# Side chains at a helical interface: a minibinder for a Streptomyces GST N-terminal domain-containing protein

The target, a GST N-terminal domain-containing protein from Streptomyces: MPETTARSSLPCTPRIPCSADTPTPLVRGRIGVDRAGGFYPAPHRYELFLTEGCPESRALLSAVALLGLKGSVYVTTVPERPADAPEAHAALLSAYEATVHPFTGAPAVPALVDRWSGRLVSNHTADILDDLTGPLSEQVS

The starting design, an 84-residue minibinder: DEDEDDDSMARIIRKLIKIAIIAARRFKERREEEEEEEEEDEEEELLENIKEFLRFIRRDFPDFRPHDPEWEEFDEEFRDIIDD

Folding the sequences together gives this model.
């Protein structure tokens, strides 16, 4: 029968961890009138990186859907294996590297990324949820 | 509103539940306003989003009990739709 178990022990590919379960540095930028970050709300500016195996990601995916933000906020579901979506993984890793100096560890999700600057806004689920509910929903009228 | 805990999953889910209740109210209001119009694709999408949210809560947090009577009414109302 299959040797699939042996395949999972082959070269270690970094998996995309859920923020709540990882030592990834916490980034707590906020969208809106917060002058410090420069993250002003705008449609088609922010990208939310999620993964299916993560309860926080599923919560935020539900929020985007329920708030009607699918046409305003990009959502990218990153598979646990970066090889299945290498461009999405590279973009997420780039945002962490541009924001956390030095960045060590795995690029965790959920993560809200500013596509204009390439920087990570936040990987703090409650802050992301507040930004989706407030400033990002006010811009989508 | 005096939650001393940080961003626990329970706090996140309580916030999400309020969003879902608002979405459910908008769904009902649109259905009553536009029953003769052709917004059925948007209504079906919103309904499916509500159904997926309820499946998520029931699957991943089956013991979660928000103390919100509006949630209990929402959950009961949409329970029959999901199970059918």
């Amino acid at each position: 029968m299959p040797e699939t178990t042996a395949r999972s022990s082959l070269p270690c590919t970094p998996r995309i961890p859920c923020s709540a379960d990882t030592p990834t540095p916490l980034v707590r930028g906020r969208i809106g009138v917060d002058r410090a970050g420069g993250f002003y709300p705008a449609p088609h500016r922010y990208e939310l990186f999620l993964t299916e195996g993560c309860p926080e990601s599923r919560a935020l995916l539900s929020a985007v859907a329920l708030l009607g933000l699918k046409g305003s906020v990009y959502v990218t579901t990153v598979p646990e294996r970066p090889a299945d979506a290498p461009e999405a993984h590279a973009a997420l890793l780039s945002a962490y590297e541009a924001t956390v100096h030095p960045f060590t560890g795995a690029p965790a999700v959920p993560a809200l990324v500013d596509r204009w600057s390439g920087r990570l806004v936040s990987n703090h689920t409650a802050d992301i949820l507040d930004d989706l509910t407030g400033p990002l929903s006010e811009q989508v009228s | 509103d005096e939650d001393e805990d940080d961003d626990s999953m329970a706090r996140i889910i309580r916030k999400l539940i309020k969003i879902a209740i608002i979405a459910a109210r908008r769904f009902k209001e649109r259905r009553e306003e536009e029953e003769e119009e052709e917004e059925e694709d948007e209504e079906e999408e919103l309904l499916e989003n509500i159904k997926e949210f309820l499946r998520f809560i029931r699957r991943d947090f089956p013991d979660f009990r928000p103390h919100d009577p509006e949630w209990e009414e929402f959950d009961e109302e949409f329970r029959d739709i999901i199970d059918d």

The site was largely helical and nonpolar, running from target P55 to L67 and from T125 to T133, with charges at E56, R58 and D130. The binder covered it with two helices. Helix 1 contributed M9, I12, K15, L16, I19 and A23, while helix 2 contributed E45, N49, F53, F56 and D60.

All structures and binding outcomes here were computed, and none was checked by experiment. Each variant was made from the current lead, meaning the best design so far, and compared with it. Swaps always refer to binder residues.

## 1. K15→L

Binder K15, in helix 1, lay against target L129 and formed a salt bridge with target D130. Predicted binding of the K15→L variant was weaker than that of the current lead, the starting design.

Leucine kept the L129 contact but could not pair with D130, and binder I12 shifted from target A126 to E56. The lost charge pair was the likely cost.

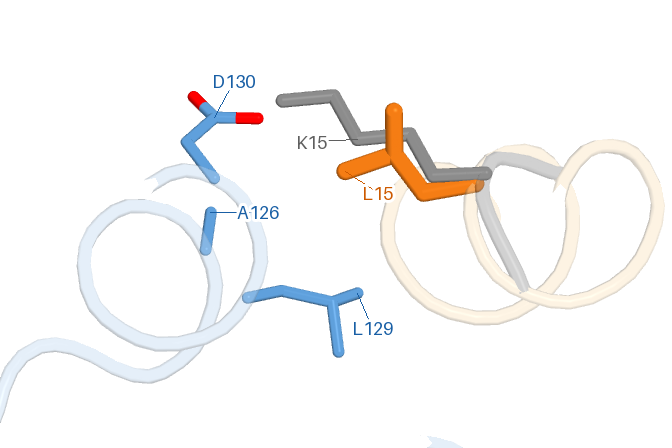
K15→L beside target A126, L129 and D130, with the old side chain gray, the new one orange and target residues blue. Here and below, any dashes link polar atoms that lie close in one sampled model; only those that persist from model to model count as bonds in the text.

## 2. I12→F + I19→L + E45→D

Binder I12 touched target T125 and A126, I19 met target L66 and L67, and E45 paired with target K70. With these swaps in place, the target was predicted to be engaged far worse than by the current lead.

F12 reached target A59, L60, T125 and L129, and L19 kept the same partners. The shorter D45 lost the salt bridge, while binder M9 left target P55 and E56. The ring may have displaced the start of helix 1, but no single swap could be blamed.

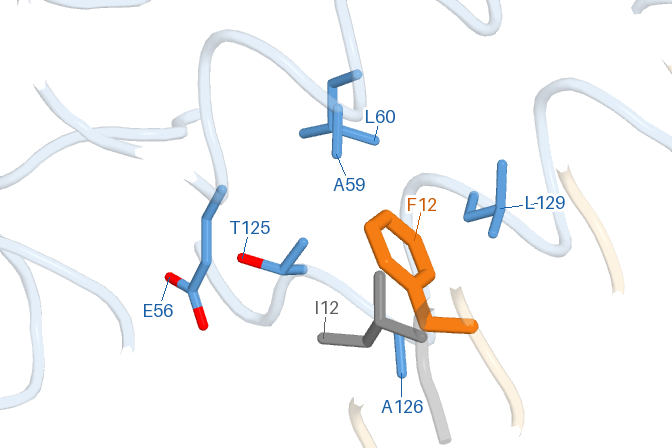
I12→F among target E56, A59, L60, T125, A126 and L129.

## 3. K15→R

This swap again replaced the binder lysine that contacted target L129 and D130. Per the model, K15→R probably left recognition of the target intact.

Arginine kept both interactions and added a hydrogen bond to the backbone of target A126, although binder I12 lost touch with that residue. Together with the leucine result, this suggested that a long, positive side chain suited position 15. The lead kept its lysine.

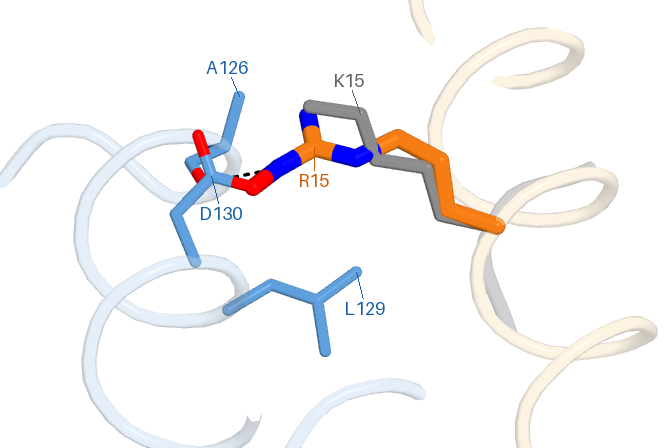
K15→R with target A126, L129 and D130.

## 4. I22→A

Binder I22 sat in helix 1 without a lasting target contact. The I22→A variant's computed binding was on a par with that of the current lead.

Alanine made no contact either, so the larger side chain appeared dispensable for recognition. The swap was not carried forward.

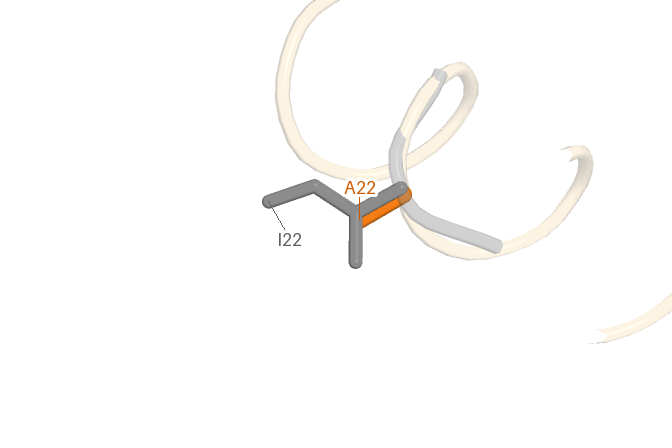
I22→A, with the old binder laid onto the new pose and no target residue close enough to draw.

## 5. M9→Y + L16→Y + I19→V

Along helix 1, binder M9 covered target P55 and E56, L16 rested on target A59, S62 and A63, and I19 met target L66 and L67. With all three replaced, modelled engagement was far worse than for the current lead.

The complex could not be placed reliably, so no new contacts could be read. Tyrosine may have been too bulky where leucine had fitted against small residues, but the three effects could not be separated.

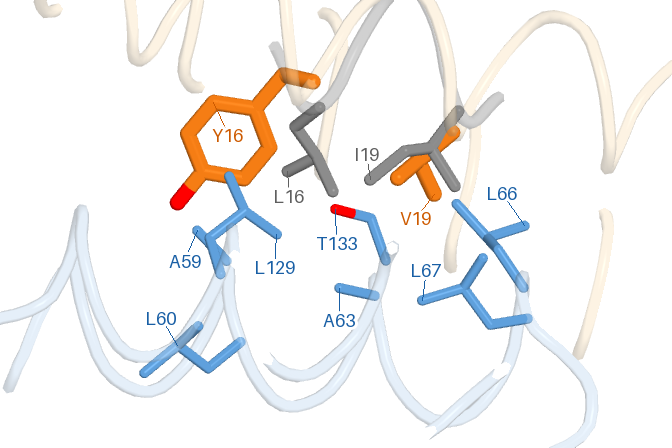
L16→Y and I19→V near target A59, L60, A63, L66, L67, L129 and T133.

## 6. M9→K + I12→V + I50→W

Binder M9 contacted target P55 and E56, I12 contacted target T125 and A126, and I50 only grazed target L66. According to the model, this combination probably impaired recognition.

K9 found no stable partner, even in target E56. V12 touched target T125 and L129, and W50 still only grazed L66. Binder K15, I19 and D60 gained contacts with target A126, A63 and P55, respectively. Losing methionine's packing plausibly outweighed these gains, though that swap was not tested alone.

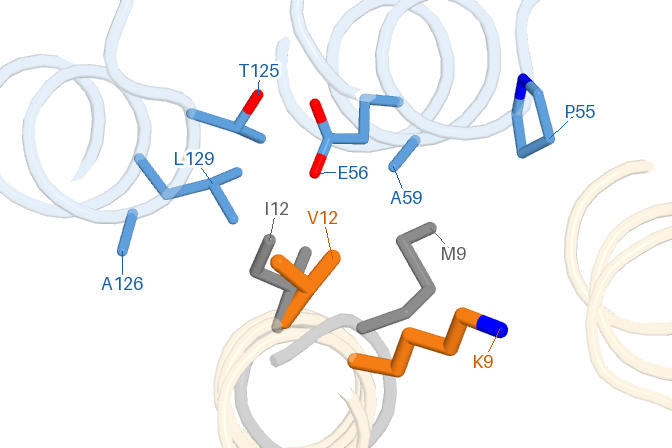
I12→V and M9→K with target P55, E56, A59, T125, A126 and L129.

## 7. N49→M

Binder N49, in helix 2, leaned on target A65 and hydrogen-bonded to its backbone. For the N49→M variant, predicted binding was weaker than for the current lead.

Methionine still touched A65 but could not make the hydrogen bond. Its longer side chain found no new partner, so it apparently offered nothing in exchange.

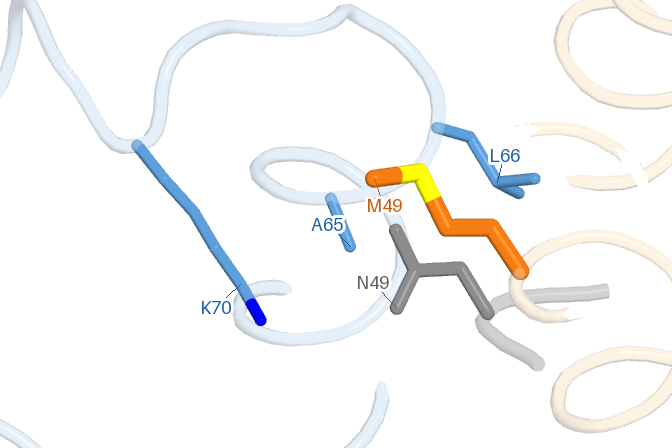
N49→M near target A65, L66 and K70.

## 8. N49→W

The same binder asparagine, with its packing and hydrogen bond at target A65, became tryptophan. With N49→W in place, the target was expected to be engaged worse than by the current lead.

The ring spread across target L61, S62 and A65, but binder F53 lost target L66 and binder F56 lost target A59. Bulk at position 49 seemed to pry the neighbouring turns of helix 2 away from their partners.

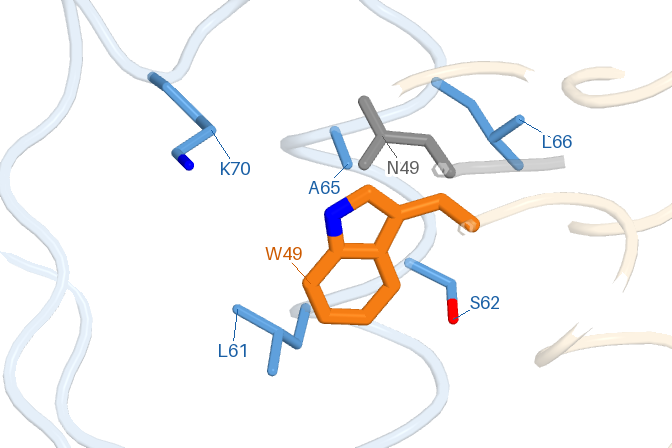
N49→W with target L61, S62, A65, L66 and K70.

## 9. N49→A

Here alanine replaced binder N49, the hydrogen-bond partner of target A65. Per the model, N49→A probably enhanced recognition, and this variant became the current lead.

A49 nestled against both target A65 and L66, and binder A20 also reached L66. A methyl group likely let the helices fit more closely, repaying the lost hydrogen bond in a way the larger side chains had not.

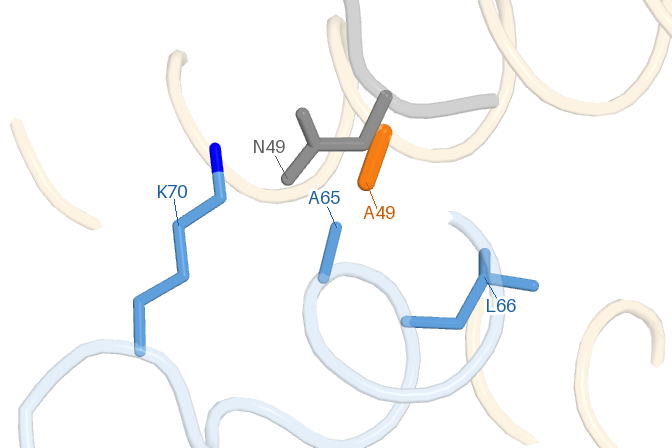
N49→A beside target A65, L66 and K70.

## 10. F53→R

Binder F53, one helical turn beyond A49, rested on target L66. The F53→R variant was predicted to bind far more weakly than the current lead.

Arginine touched target S62, A65 and L66, and binder K15, I50 and F61 gained contacts. However, binder A49 lost both its partners, and binder F56 lost target A59. A charged group was probably costly on this nonpolar patch and appeared to disturb the close fit around it.

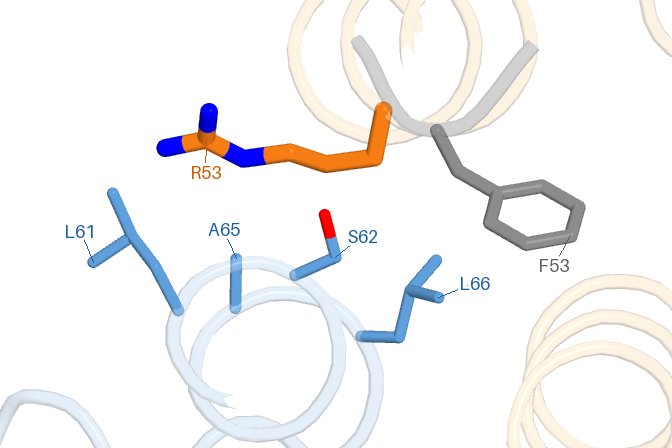
F53→R with target L61, S62, A65 and L66.

## 11. R59→E

Binder R59 made no persistent contact but sat near the like charge of target R58. With R59→E in place, the target was engaged, in the prediction, about as well as by the current lead.

Glutamate formed a salt bridge with R58. That arginine already had a partner in binder D60, which may explain why another added little. The swap was not kept.

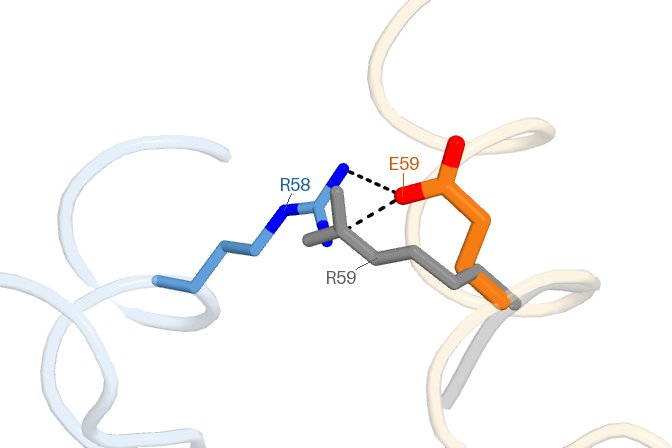
R59→E and target R58.

## 12. L46→F + A49→G + F53→L

In helix 2, binder L46 brushed target L66, A49 fitted against target A65 and L66, and F53 lay on L66. The model indicated that these swaps probably impaired recognition severely.

F46 settled onto L66, and binder E45, I50 and F56 picked up contacts, but G49 and L53 only skimmed the target. Shrinking two central side chains likely hollowed out the interface, and glycine may also have loosened the helix. Their separate shares remained unknown.

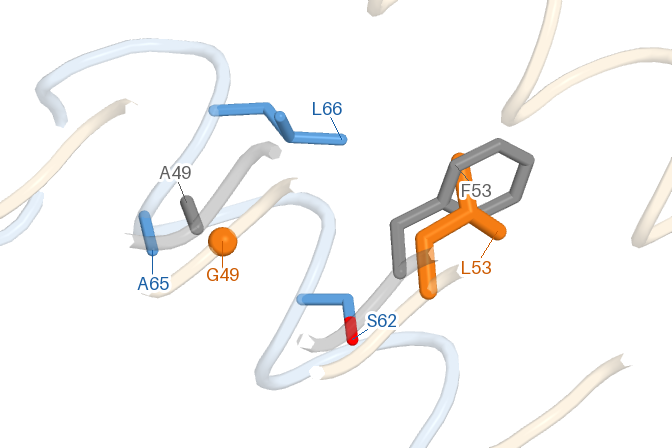
A49→G and F53→L near target S62, A65 and L66, with the old binder laid onto the new pose.

## 13. A49→S

This swap added a hydroxyl to binder A49, which sat against target A65 and L66. Computed binding of the A49→S variant was weaker than that of the current lead.

Serine kept both partners, so the contacts alone did not explain the drop. A polar group with no hydrogen bond to the target was probably a poorer match for these nonpolar neighbours.

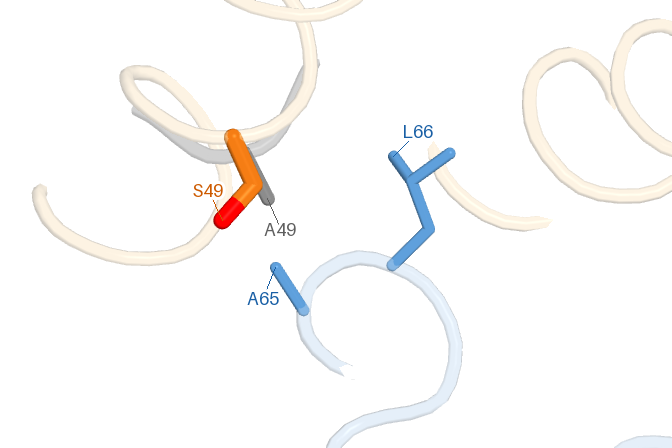
A49→S beside target A65 and L66.

## 14. L16→A + F56→Y + D60→S

Binder L16 contacted target A59 and A63, F56 lay across target R58 and A59, and D60 formed a salt bridge with that arginine. With these swaps, predicted engagement fell far below that of the current lead.

A16 hardly reached the target, Y56 shifted to target P55 and R58, and S60 lost the bridge. Binder A20 left target L66, although binder L46, I50 and F53 gained contacts. Uncovering target A59 and losing the charge pair could both have contributed.

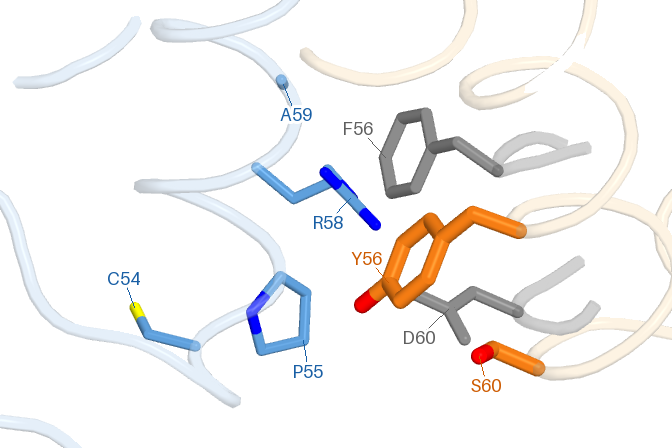
F56→Y and D60→S with target C54, P55, R58 and A59.

## 15. E2→Y

Binder E2, in the acidic N-terminal loop, had no stable contact with the target. Per the model, E2→Y probably left recognition intact.

Tyrosine found no lasting partner either, consistent with a position outside the interface. The current lead stayed unchanged.

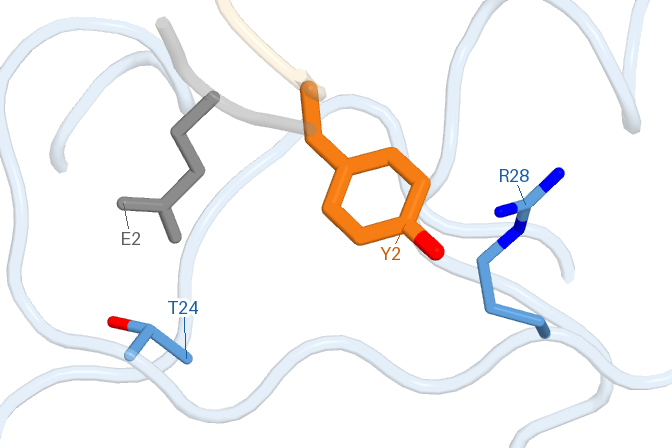
E2→Y with target T24 and R28.

## 16. E2→N + F64→I + D83→R

Binder E2, F64 and D83 all lay in loops, and none held a target contact. The variant carrying these swaps was predicted to bind more strongly than the current lead, and replaced it.

None of the new residues made a lasting target contact, so the interface did not explain the gain. An indirect effect on the fold, or from the reduced negative charge, was possible, but no single swap could be credited.

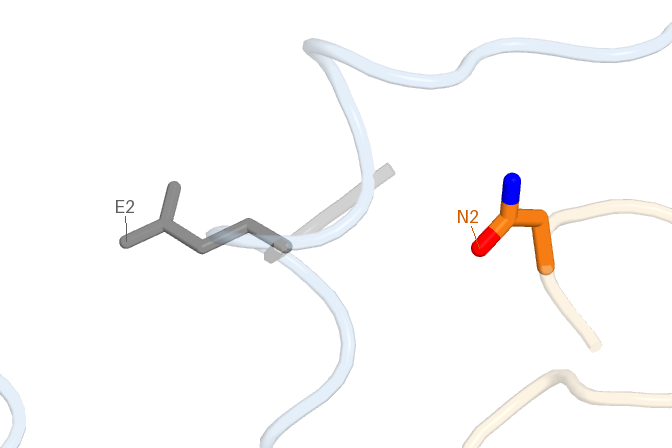
E2→N, with the old binder laid onto the new pose and no target residue near enough to draw.

## What the predictions favored

The best design overall carried N49→A and E2→N + F64→I + D83→R. Its interface was confidently modelled, and its predicted binding was far better than that of the starting design.

Its sequence: DNDEDDDSMARIIRKLIKIAIIAARRFKERREEEEEEEEEDEEEELLEAIKEFLRFIRRDFPDIRPHDPEWEEFDEEFRDIIRD

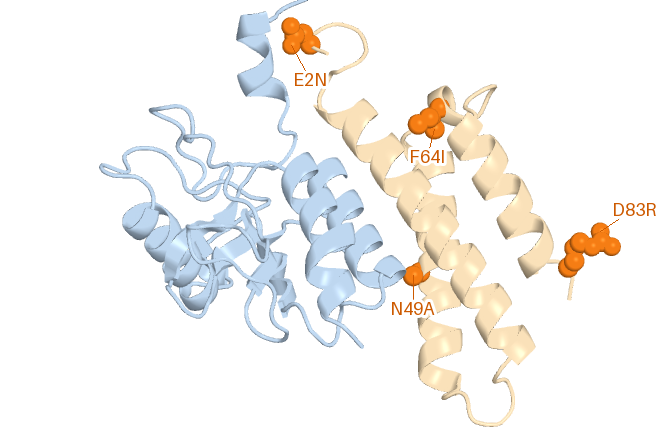
The whole final complex, with the target pale blue, the binder pale orange and side chains that differ from the start as orange spheres.

On binder helix 1, the predictions favored keeping the nonpolar stripe of M9, I12, L16, I19 and A23, which ran from target P55 past A59 and A63 to L66 and L67. The evidence here was collective, since these residues were never swapped singly. Binder position 15 called for lysine or arginine, able to lie along target L129 and pair with D130.

On helix 2, the clearest preference was for a small, nonpolar alanine at binder position 49, facing target A65 and L66. Beside it, the best design kept F53 on target L66, F56 across target R58 and A59, and D60 paired with R58, although the last two were only changed as part of a group. Binder positions 2, 22 and 59 tolerated the single swaps tried.

The predictions argued against bulk or a hydroxyl at binder position 49, a positive charge at 53, and loss of the charge at 15. Overall, they favored a close nonpolar fit around target A59, A65 and L66, flanked by salt bridges to target R58 and D130.